# Reading an antibody interface on ThiS

A lysine on a short helix, just after a proline, is the landmark of this site on the sulfur carrier protein ThiS from an endosymbiont of Galathealinum brachiosum. The binder is an antibody Fv. Every structure and binding effect here is computed, and none is measured.

Target: MKIHLNGKEINISIETTLLQLIADQGFAGKRLAAEVNHEIIPKAEHTHYKLKEQDRVEIVHAIGGG

Starting design: VH: EVQLVESGGGVVQPGRSLRLSCAASGFTISKFSSHWVRQAPGRGLEWVAVITIANGEKHYVDSVKGRFTISRDNSKNTLYLQMNSLRAEDTAVYFCASLYDDGVIRELYWGQGTLVTVSS VL: DIQMTQSPSSLSASVGDRVTITCRASQSIDDDLNWYQQKPGKAPNLLIFAADELESGVPSRFSGSGSGTEFTLTISSLQPEDFAAYYCLQLDGLPLTFGQGTRLEIK

Backbone model:
Amino acid sequence: MKIHLNGKEINISIETTLLQLIADQGFAGKRLAAEVNHEIIPKAEHTHYKLKEQDRVEIVHAIGGG
Amino acid sequence: EVQLVESGGGVVQPGRSLRLSCAASGFTISKFSSHWVRQAPGRGLEWVAVITIANGEKHYVDSVKGRFTISRDNSKNTLYLQMNSLRAEDTAVYFCASLYDDGVIRELYWGQGTLVTVSS
Amino acid sequence: DIQMTQSPSSLSASVGDRVTITCRASQSIDDDLNWYQQKPGKAPNLLIFAADELESGVPSRFSGSGSGTEFTLTISSLQPEDFAAYYCLQLDGLPLTFGQGTRLEIK
């Protein structure tokens, strides 16, 4: 299925969770914020959040200063 | 200011129902995952239920599945817990809590709690 | 489910003592662990977030450490107002889970 990650279209497996996406795309470190369709998804929900076709995902480091 | 205010607690007999309410002010309740946490007298904190942000999925601790229903009314900025078929072991202070998570800070905002006593 | 094992379950101490409370997670939770203080009849109050970050307004005698599976709350010099219950909470995954609690009592 196709999604948008940080403005780029990518293909992922069906049943991919937000946690799996973050890991598979090489995002690392604490202080990470994930937004799906303009909603910030708490880290505690990432493992239960199944991505859908055409979801818009923004993953950013939330550390101040930048 | 951020506030959560629970209401609807009381004393009821086993097998009866109660509905708890949690009114949020100072923030939009649907922007946070919303939780119920309980504490039996002299006991520790026990997570009870959540309604999630994205899909409004509902999850429950096993001991309340089929008896309790979490829900949210976004037009009233209010979280609910419908408690059916109450048992003595459900006696507790029930807290509503909102999970704040901006990637830097992850914390629960707590209400003051409402007491539910189930006794014959 | 992520299980949190908190120890000790109770602790007697005197004003001025250094006390240590520990939590162990059944799997890595990175630094997604908070410490709460609870006084009778009150909601829990946040002391430490992200394992080691002191919440605003919390006295500096409170500190947290650890990451992964092992976490510690330390009170460096116990004050009369610190006699309370203490809980760790993991925020890494649903369900959110608490340690069993530590009741800190005056000796």
């Amino acid at each position: 299925m196709k999604i948008h990650l940080n403005g780029k279209e990518i293909n992922i497996s069906i049943e991919t969770t937000l946690l799996q996406l973050i890991a598979d795309q090489g995002f690392a470190g604490k202080r990470l914020a994930a937004e799906v369709n303009h909603e910030i998804i708490p880290k505690a929900e990432h493992t239960h959040y199944k991505l859908k076709e055409q979801d818009r995902v923004e993953i950013v480091h939330a550390i101040g200063g930048g | 200011e951020v506030q959560l205010v629970e209401s609807g607690g009381g004393v009821v007999q086993p097998g009866r129902s109660l509905r708890l309410s949690c009114a949020a002010s100072g923030f939009t309740i649907s922007k946070f995952s919303s939780h119920w946490v309980r504490q039996a007298p002299g006991r520790g904190l026990e997570w009870v239920a959540v309604i999630t942000i994205a899909n409004g999925e509902k999850h429950y601790v096993d001991s309340v599945k089929g008896r309790f229903t979490i829900s949210r009314d976004n037009s009233k900025n209010t979280l609910y817990l419908q408690m059916n078929s109450l048992r003595a072991e459900d006696t507790a202070v029930y807290f509503c809590a909102s999970l704040y998570d901006d990637g830097v800070i992850r914390e629960l905002y707590w209400g003051q709690g409402t007491l539910v006593t189930v006794s014959s | 489910d992520i299980q949190m094992t908190q120890s000790p379950s109770s602790l007697s101490a005197s004003v001025g003592d250094r006390v240590t409370i520990t939590c162990r997670a059944s799997q890595s939770i990175d630094d997604d662990l908070n410490w709460y203080q609870q006084k009778p009849g009150k909601a829990p109050n946040l002391l430490i977030f992200a394992a080691d970050e002191l919440e605003s307004g919390v006295p500096s005698r409170f500190s947290g450490s650890g990451s992964g599976t092992e976490f510690t709350l330390t009170i460096s010099s116990l004050q009369p107002e610190d006699f309370a219950a203490y809980y760790c909470l993991q925020l890494d995954g649903l369900p959110l889970t608490f340690g069993q609690g530590t009741r800190l009592e005056i000796k």

H: and L: mark the binder's heavy and light chains, each numbered sequentially. Unprefixed residues, including that lysine, Lys43, belong to the target. Each candidate is built on and compared with the working design, the best so far, which changes only when beaten.

## Candidate 1

Judge the L:A50V/L:L94F variant: does binding to the target drop?

Prediction: Yes, it drops. L:Ala50 in CDR-L2 only grazes Arg31, while L:Leu94 in CDR-L3 rests against Ala44 and His48 and shares a backbone hydrogen bond with Ala44. The bulkier pair may disturb this fit, but the variant cannot be placed reliably.

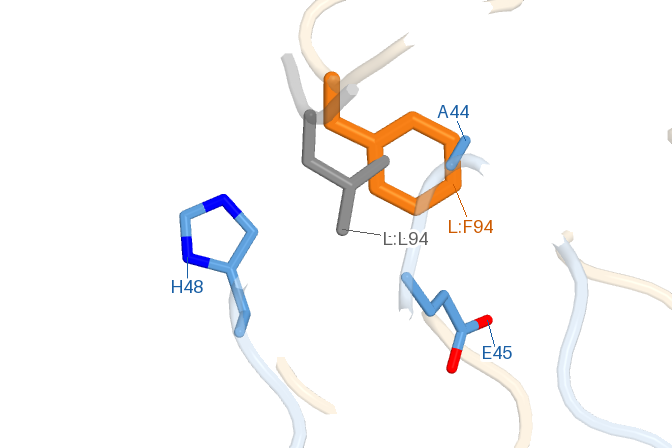
L:L94F beside Ala44, Glu45 and His48, with the old side chain gray, the new one orange and target residues blue. Only one of the repeated predictions is pictured each time, with dashes for its possible hydrogen bonds; some don't hold up in repeat predictions, and the text doesn't count them.

## Candidate 2

Is the effect of H:A54I/L:L91F on affinity positive, negative, or null?

Prediction: Negative. H:Ala54 in CDR-H2 lies against Tyr49, and L:Leu91 in CDR-L3 brushes Ala44. Both replacements need more room, so crowding is plausible, though no trustworthy complex emerges to show it.

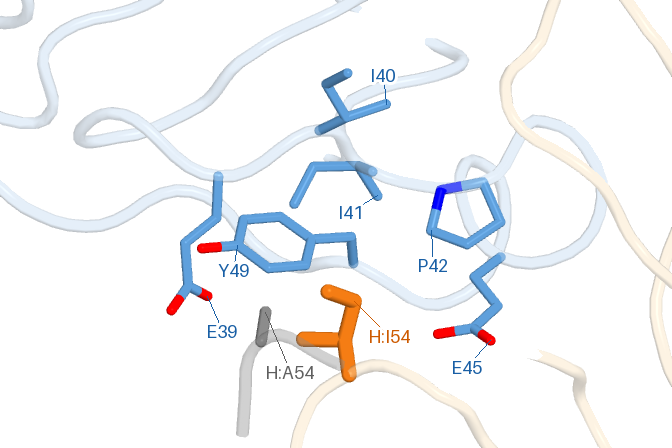
H:A54I near Pro42, Glu45 and Tyr49.

## Candidate 3

Would you expect L:L91Y/L:L96V to destabilise the binder–target complex?

Prediction: Yes, it is likely destabilised greatly. Both CDR-L3 leucines skim Ala44, and the variant's position is uncertain. A second setback involving an aromatic ring at L:91 hints at limited space, but shortening L:96 could also matter.

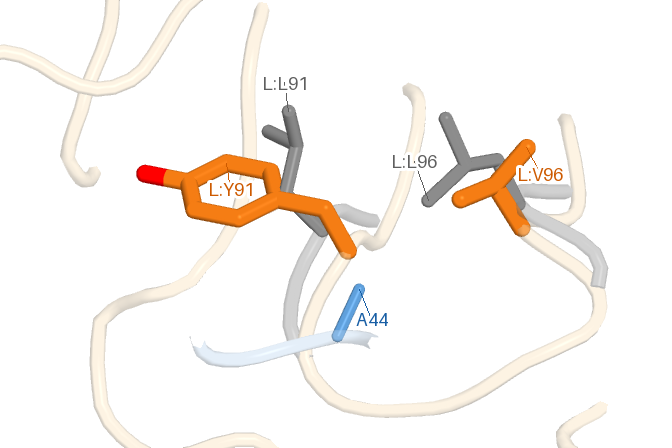
L:L91Y/L:L96V beside Ala44.

## Candidate 4

Judge H:S33A/H:L99F: does binding drop?

Prediction: Yes, sharply. H:Ser33 in CDR-H1 lightly touches Pro42 and Glu45, and H:Leu99 in CDR-H3 sits against Pro42. Losing a hydroxyl and adding a ring could each upset the fit around the proline. Without a dependable model, the cause stays open.

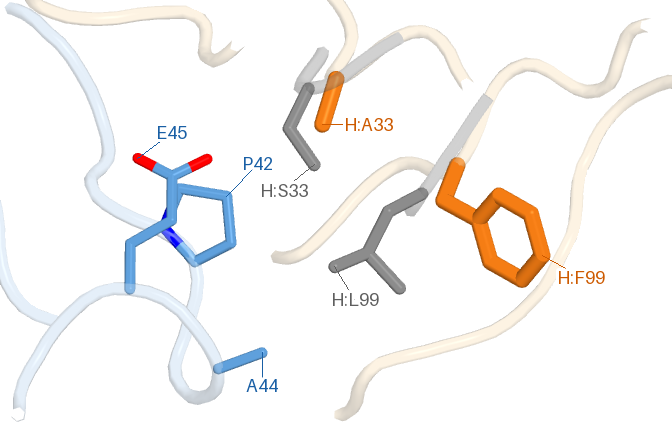
H:S33A/H:L99F near Pro42, Ala44 and Glu45.

## Candidate 5

Is the effect of H:A54G/L:G93D on affinity positive, negative, or null?

Prediction: Positive. H:Gly54 trades alanine's contact with Tyr49 for a backbone hydrogen bond to Glu45, perhaps because glycine lets the loop turn more freely. In CDR-L3, L:Asp93 hydrogen-bonds to His48, where glycine merely brushed Ala44. Either could supply the gain, and both enter the working design.

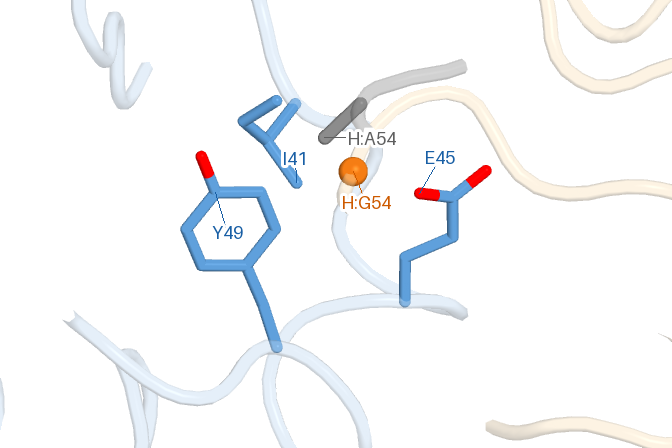
H:A54G near Ile41, Glu45 and Tyr49.

## Candidate 6

Would you expect H:K31R/H:N55H to destabilise the complex?

Prediction: No, it is likely stabilised. In CDR-H2, H:Asn55 hydrogen-bonds to Lys52, whereas histidine lays its ring against both Tyr49 and Lys52. In CDR-H1, H:Lys31 has no lasting contact at this stage, and arginine just reaches His38. The broader histidine contact is a plausible, unproven explanation. Both mutations are kept.

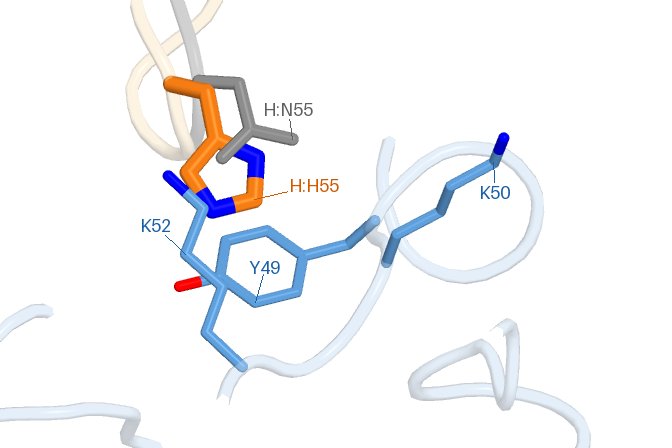
H:N55H beside Tyr49, Lys50 and Lys52.

## Candidate 7

Judge H:I53A/L:A50E: does binding drop?

Prediction: Yes, it drops. H:Ile53 in CDR-H2 covers Pro42 and makes a backbone hydrogen bond to Glu45. Alanine loses both, the loop forms backbone bonds with Tyr49 instead, and H:Gly54 also releases Glu45. L:Glu50 gains a salt bridge to Arg31 where alanine had no stable partner, but this apparently cannot offset the rearrangement.

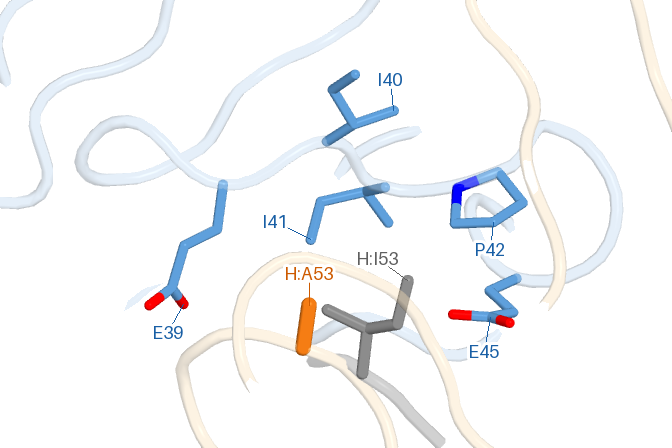
H:I53A near Ile41, Pro42 and Glu45.

## Candidate 8

Is the effect of H:G54A/L:D93G on affinity positive, negative, or null?

Prediction: Negative. This reverses candidate 5. H:Ala54 returns to Tyr49 at the expense of the Glu45 backbone bond. L:Gly93 only grazes Ala44, giving up aspartate's hydrogen bonds to Thr47 and His48, and L:Leu94 slips off His48. The reversal supports the earlier pair without separating its members.

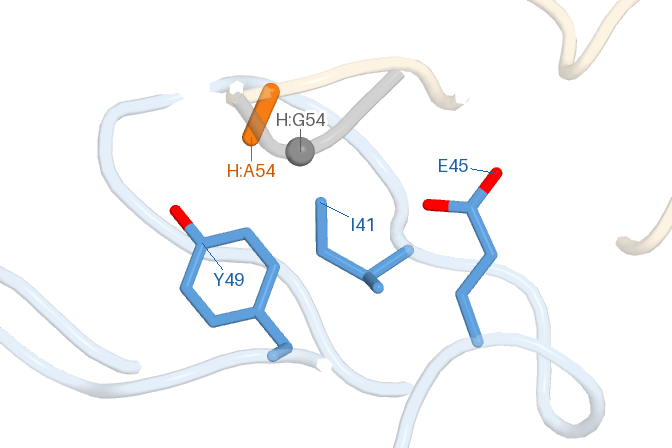
H:G54A near Ile41, Glu45 and Tyr49.

## Candidate 9

Would you expect H:G54E/L:D92E to destabilise the complex?

Prediction: Yes, probably severely. H:Glu54 meets Tyr49 but forfeits the backbone bond to Glu45, which may also repel it. In CDR-L3, L:Glu92 preserves aspartate's salt bridge to Lys43, yet L:Leu94 loses its backbone bond to Ala44 and L:Asp31 its salt bridge to Lys30. Conserving a charge need not conserve the surrounding geometry.

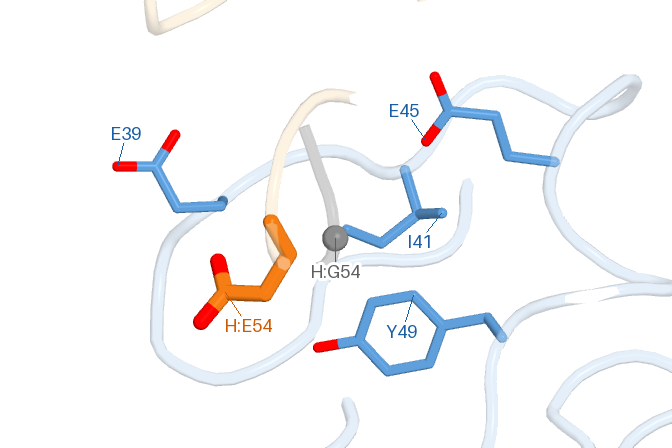
H:G54E near Glu39, Glu45 and Tyr49.

## Candidate 10

Judge H:D101E/L:L91E: does binding drop?

Prediction: Yes, steeply. H:Asp101 in CDR-H3 nestles against Pro42 and hydrogen-bonds to the Lys43 backbone, an arrangement a longer side chain may miss. L:Glu91 puts charge where leucine skimmed the nonpolar Ala44. Both explanations are tentative, since the variant finds no convincing placement.

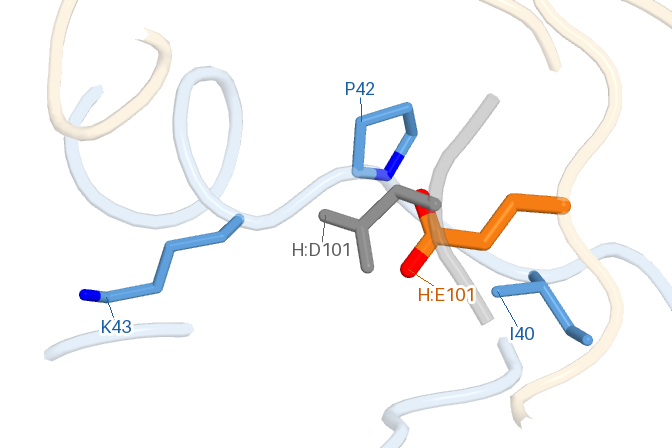
H:D101E beside Ile40, Pro42 and Lys43.

## Candidate 11

Is the effect of H:I53L/H:I105K on affinity positive, negative, or null?

Prediction: Positive, and both mutations join the working design. H:Leu53 retains isoleucine's Pro42 contact and Glu45 backbone bond. Neither isoleucine nor lysine at H:105 in CDR-H3 holds steadily to the target. Meanwhile L:Asp31 leaves Lys30, and L:Asp93 loses its His48 bond. The contacts do not explain this gain.

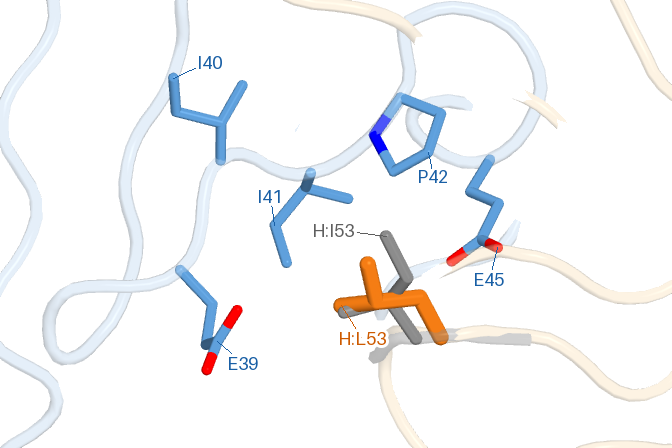
H:I53L near Ile41, Pro42 and Glu45.

## Candidate 12

Would you expect H:E57N/H:L99F to destabilise the complex?

Prediction: Yes, likely by a wide margin. H:57 in CDR-H2 brushes His48 as either residue, and H:Phe99 meets Pro42 as leucine does. The light chain gains contacts with Lys43 and His48, but the H:Arg31–Glu39 salt bridge, present by now, and the L:Leu94–Ala44 backbone bond disappear. Together with candidate 4, this suggests that phenylalanine fits poorly at H:99.

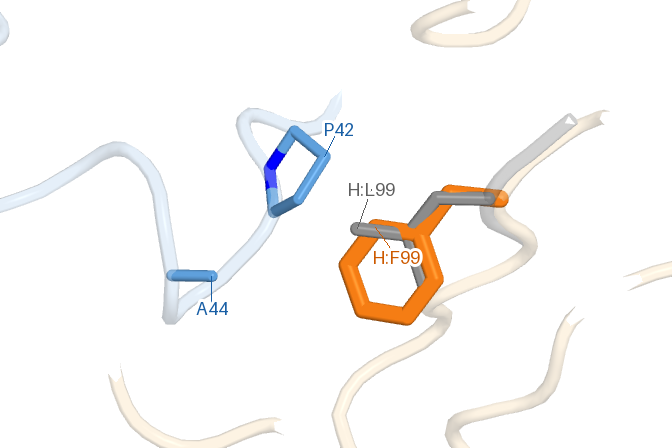
H:L99F beside Pro42 and Ala44.

## Candidate 13

Judge H:T52A/L:D30S: does binding drop?

Prediction: Yes, it drops. H:Ala52 in CDR-H2 still touches Glu45, though with less side chain than threonine offers. In CDR-L1, L:Ser30 replaces aspartate's salt bridge to Lys43 with a glancing contact. The lost charge is conspicuous, but trimming the threonine could equally be responsible.

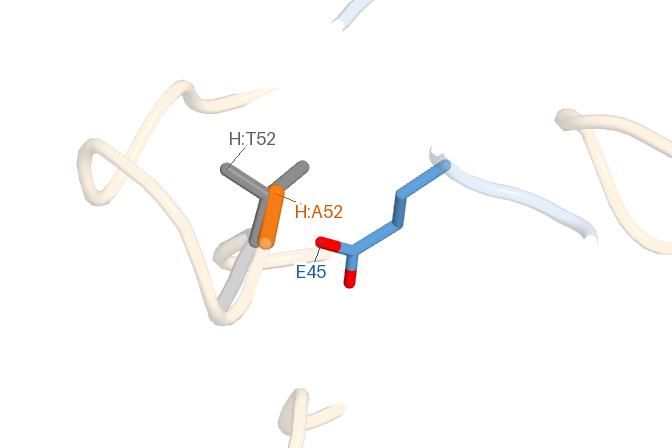
H:T52A beside Glu45.

## Candidate 14

Is the effect of H:G54Y/H:D101F on affinity positive, negative, or null?

Prediction: Strongly negative. Large rings replace the glycine whose backbone bonds to Glu45 and the aspartate that lies against Pro42 and bonds to the Lys43 backbone. Phenylalanine's side chain cannot make that bond, and tyrosine may crowd CDR-H2. The resulting arrangement is too uncertain to check either idea.

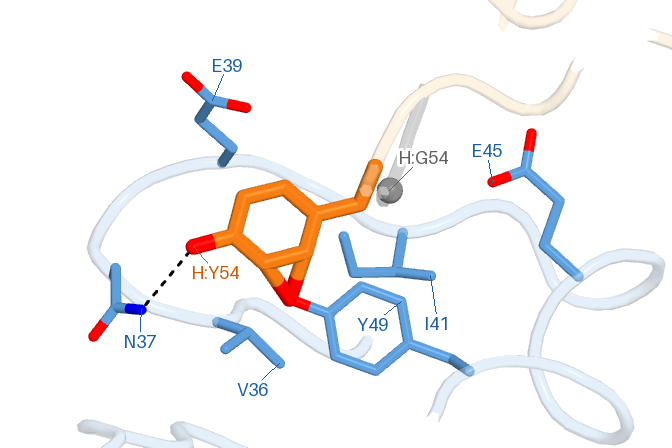
H:G54Y near Glu39, Glu45 and Tyr49.

## Candidate 15

Would you expect H:R106Y/L:L96F to destabilise the complex?

Prediction: Yes, probably a great deal. In CDR-H3, H:Tyr106 keeps arginine's Lys43 contact and also leans on and hydrogen-bonds to Arg31. L:Phe96 presses on Ala44, which leucine only skims. However, H:Ser33 loses its hydrogen bond to Glu45, L:Asp93 loses its bond to Thr47, and H:Val104 leaves Ala62. The local gains seem to displace contacts elsewhere.

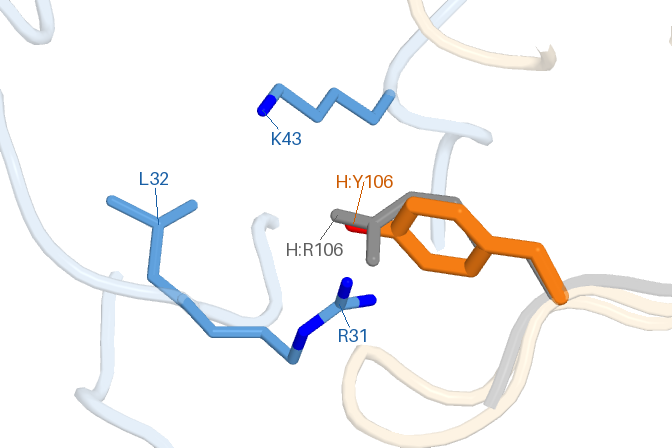
H:R106Y beside Arg31, Leu32 and Lys43.

## Candidate 16

Judge H:R31Y/L:L96Y: does binding drop?

Prediction: Yes, heavily. H:Tyr31 gives up arginine's salt bridge to Glu39 and finds no lasting substitute. L:Tyr96 makes fuller contact with Ala44, while the H:Gly54–Glu45, L:Asp93–Thr47 and L:Leu94–Ala44 hydrogen bonds vanish. A ring at L:96 may wedge the partners apart.

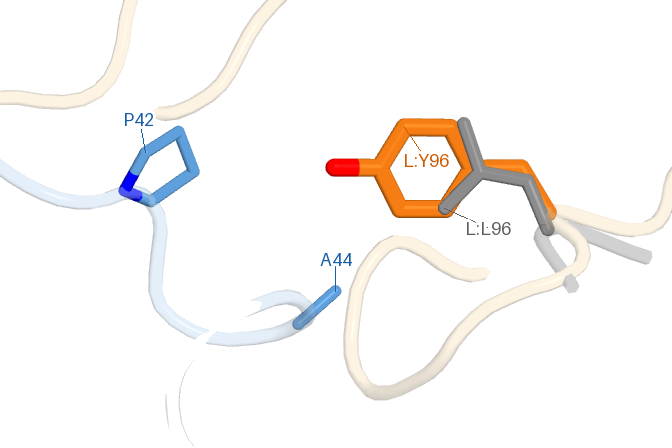
L:L96Y beside Pro42 and Ala44.

## Candidate 17

Is the effect of H:R31G/L:D30P on affinity positive, negative, or null?

Prediction: Roughly null, so the working design stays. The salt bridges from H:Arg31 to Glu39 and from L:Asp30 to Lys43 both go, and neither replacement engages the target steadily. New contacts may compensate: H:Leu53 with Glu39, H:Val104 with Gly64 and L:Asp31 with Lys30. These bridges look dispensable, which shifts suspicion toward H:T52A in candidate 13 and L:L96Y in candidate 16.

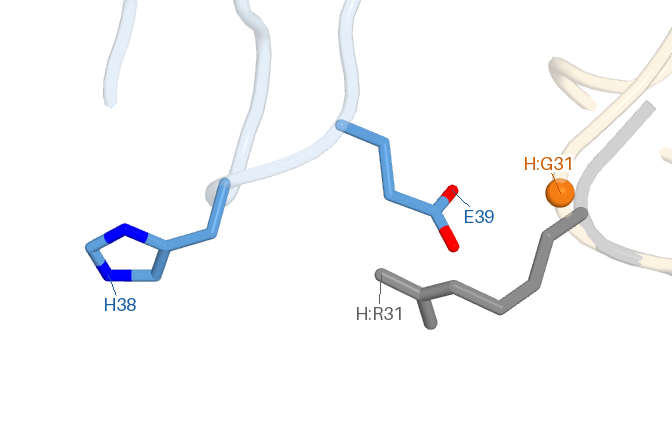
H:R31G beside His38 and Glu39.

## Candidate 18

Would you expect L:D93I/L:L96F to destabilise the complex?

Prediction: Yes, it is likely destabilised. L:Ile93 brushes Ala44 and Thr47 but cannot reproduce aspartate's hydrogen bond to Thr47. L:Phe96 again presses on Ala44, and the H:Ser33–Glu45 and L:Leu94–Ala44 bonds are lost. As before, a ring at L:96 accompanies broken hydrogen bonds nearby.

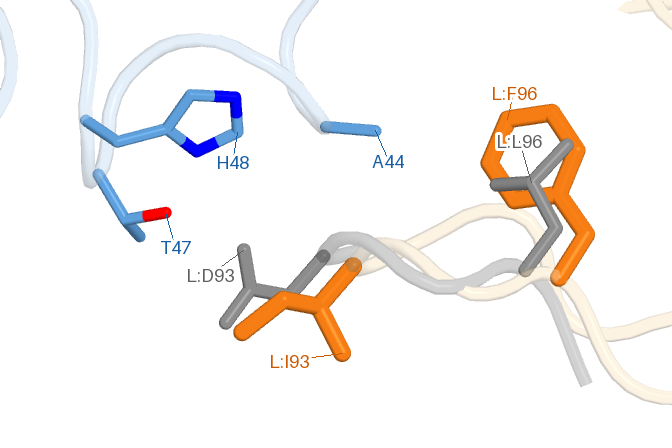
L:D93I/L:L96F near Ala44, Thr47 and His48.

## The resulting design

The best design is candidate 11, carrying H:K31R/H:I53L/H:A54G/H:N55H/H:I105K/L:G93D. It is predicted to bind far better than the start, with moderate confidence in the modelled interface.

Final design: VH: EVQLVESGGGVVQPGRSLRLSCAASGFTISRFSSHWVRQAPGRGLEWVAVITLGHGEKHYVDSVKGRFTISRDNSKNTLYLQMNSLRAEDTAVYFCASLYDDGVKRELYWGQGTLVTVSS VL: DIQMTQSPSSLSASVGDRVTITCRASQSIDDDLNWYQQKPGKAPNLLIFAADELESGVPSRFSGSGSGTEFTLTISSLQPEDFAAYYCLQLDDLPLTFGQGTRLEIK

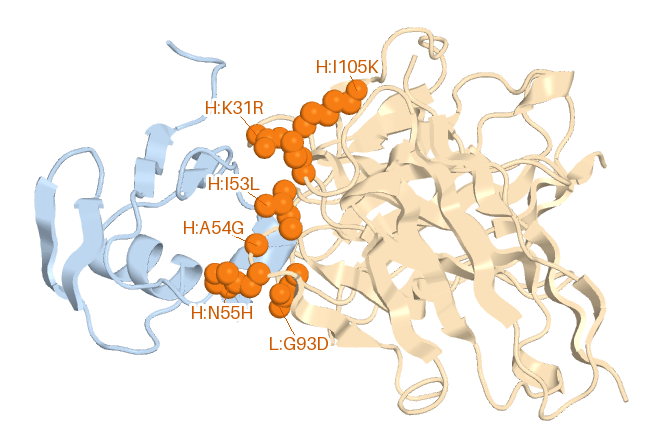
The whole final complex, with the target pale blue, the binder pale orange and side chains that differ from the start as orange spheres.

## What this target wants

The predictions favor a close fit along Pro42 to Glu45, although paired mutations make each single-position preference an inference. Pro42 suits aliphatic cover from H:Leu53 and H:Leu99. Lys43 suits short acidic side chains: L:Asp32 and L:Asp92 pair with its charge, and H:Asp101 bonds to its backbone. H:Arg106 lies alongside it.

Glu45 is held by the H:Ser33 hydroxyl, contact with H:Thr52 and the backbone of H:Leu53 and H:Gly54. Further along, the models favor L:Leu94 against Ala44 with its backbone bond intact, a hydrogen-bond acceptor at L:93 for Thr47, and histidine at H:55 across Tyr49, Lys50 and Lys52. The salt bridges from H:31 and L:30 appear negotiable.

The predictions argue against aromatic rings at H:99, L:91 and L:96, anything larger than glycine at H:54, shrinking H:52 or H:53 to alanine, and lengthening H:Asp101 or L:Asp92. Above all, avoid buying a new contact at the cost of the hydrogen bonds around Ala44 and Glu45.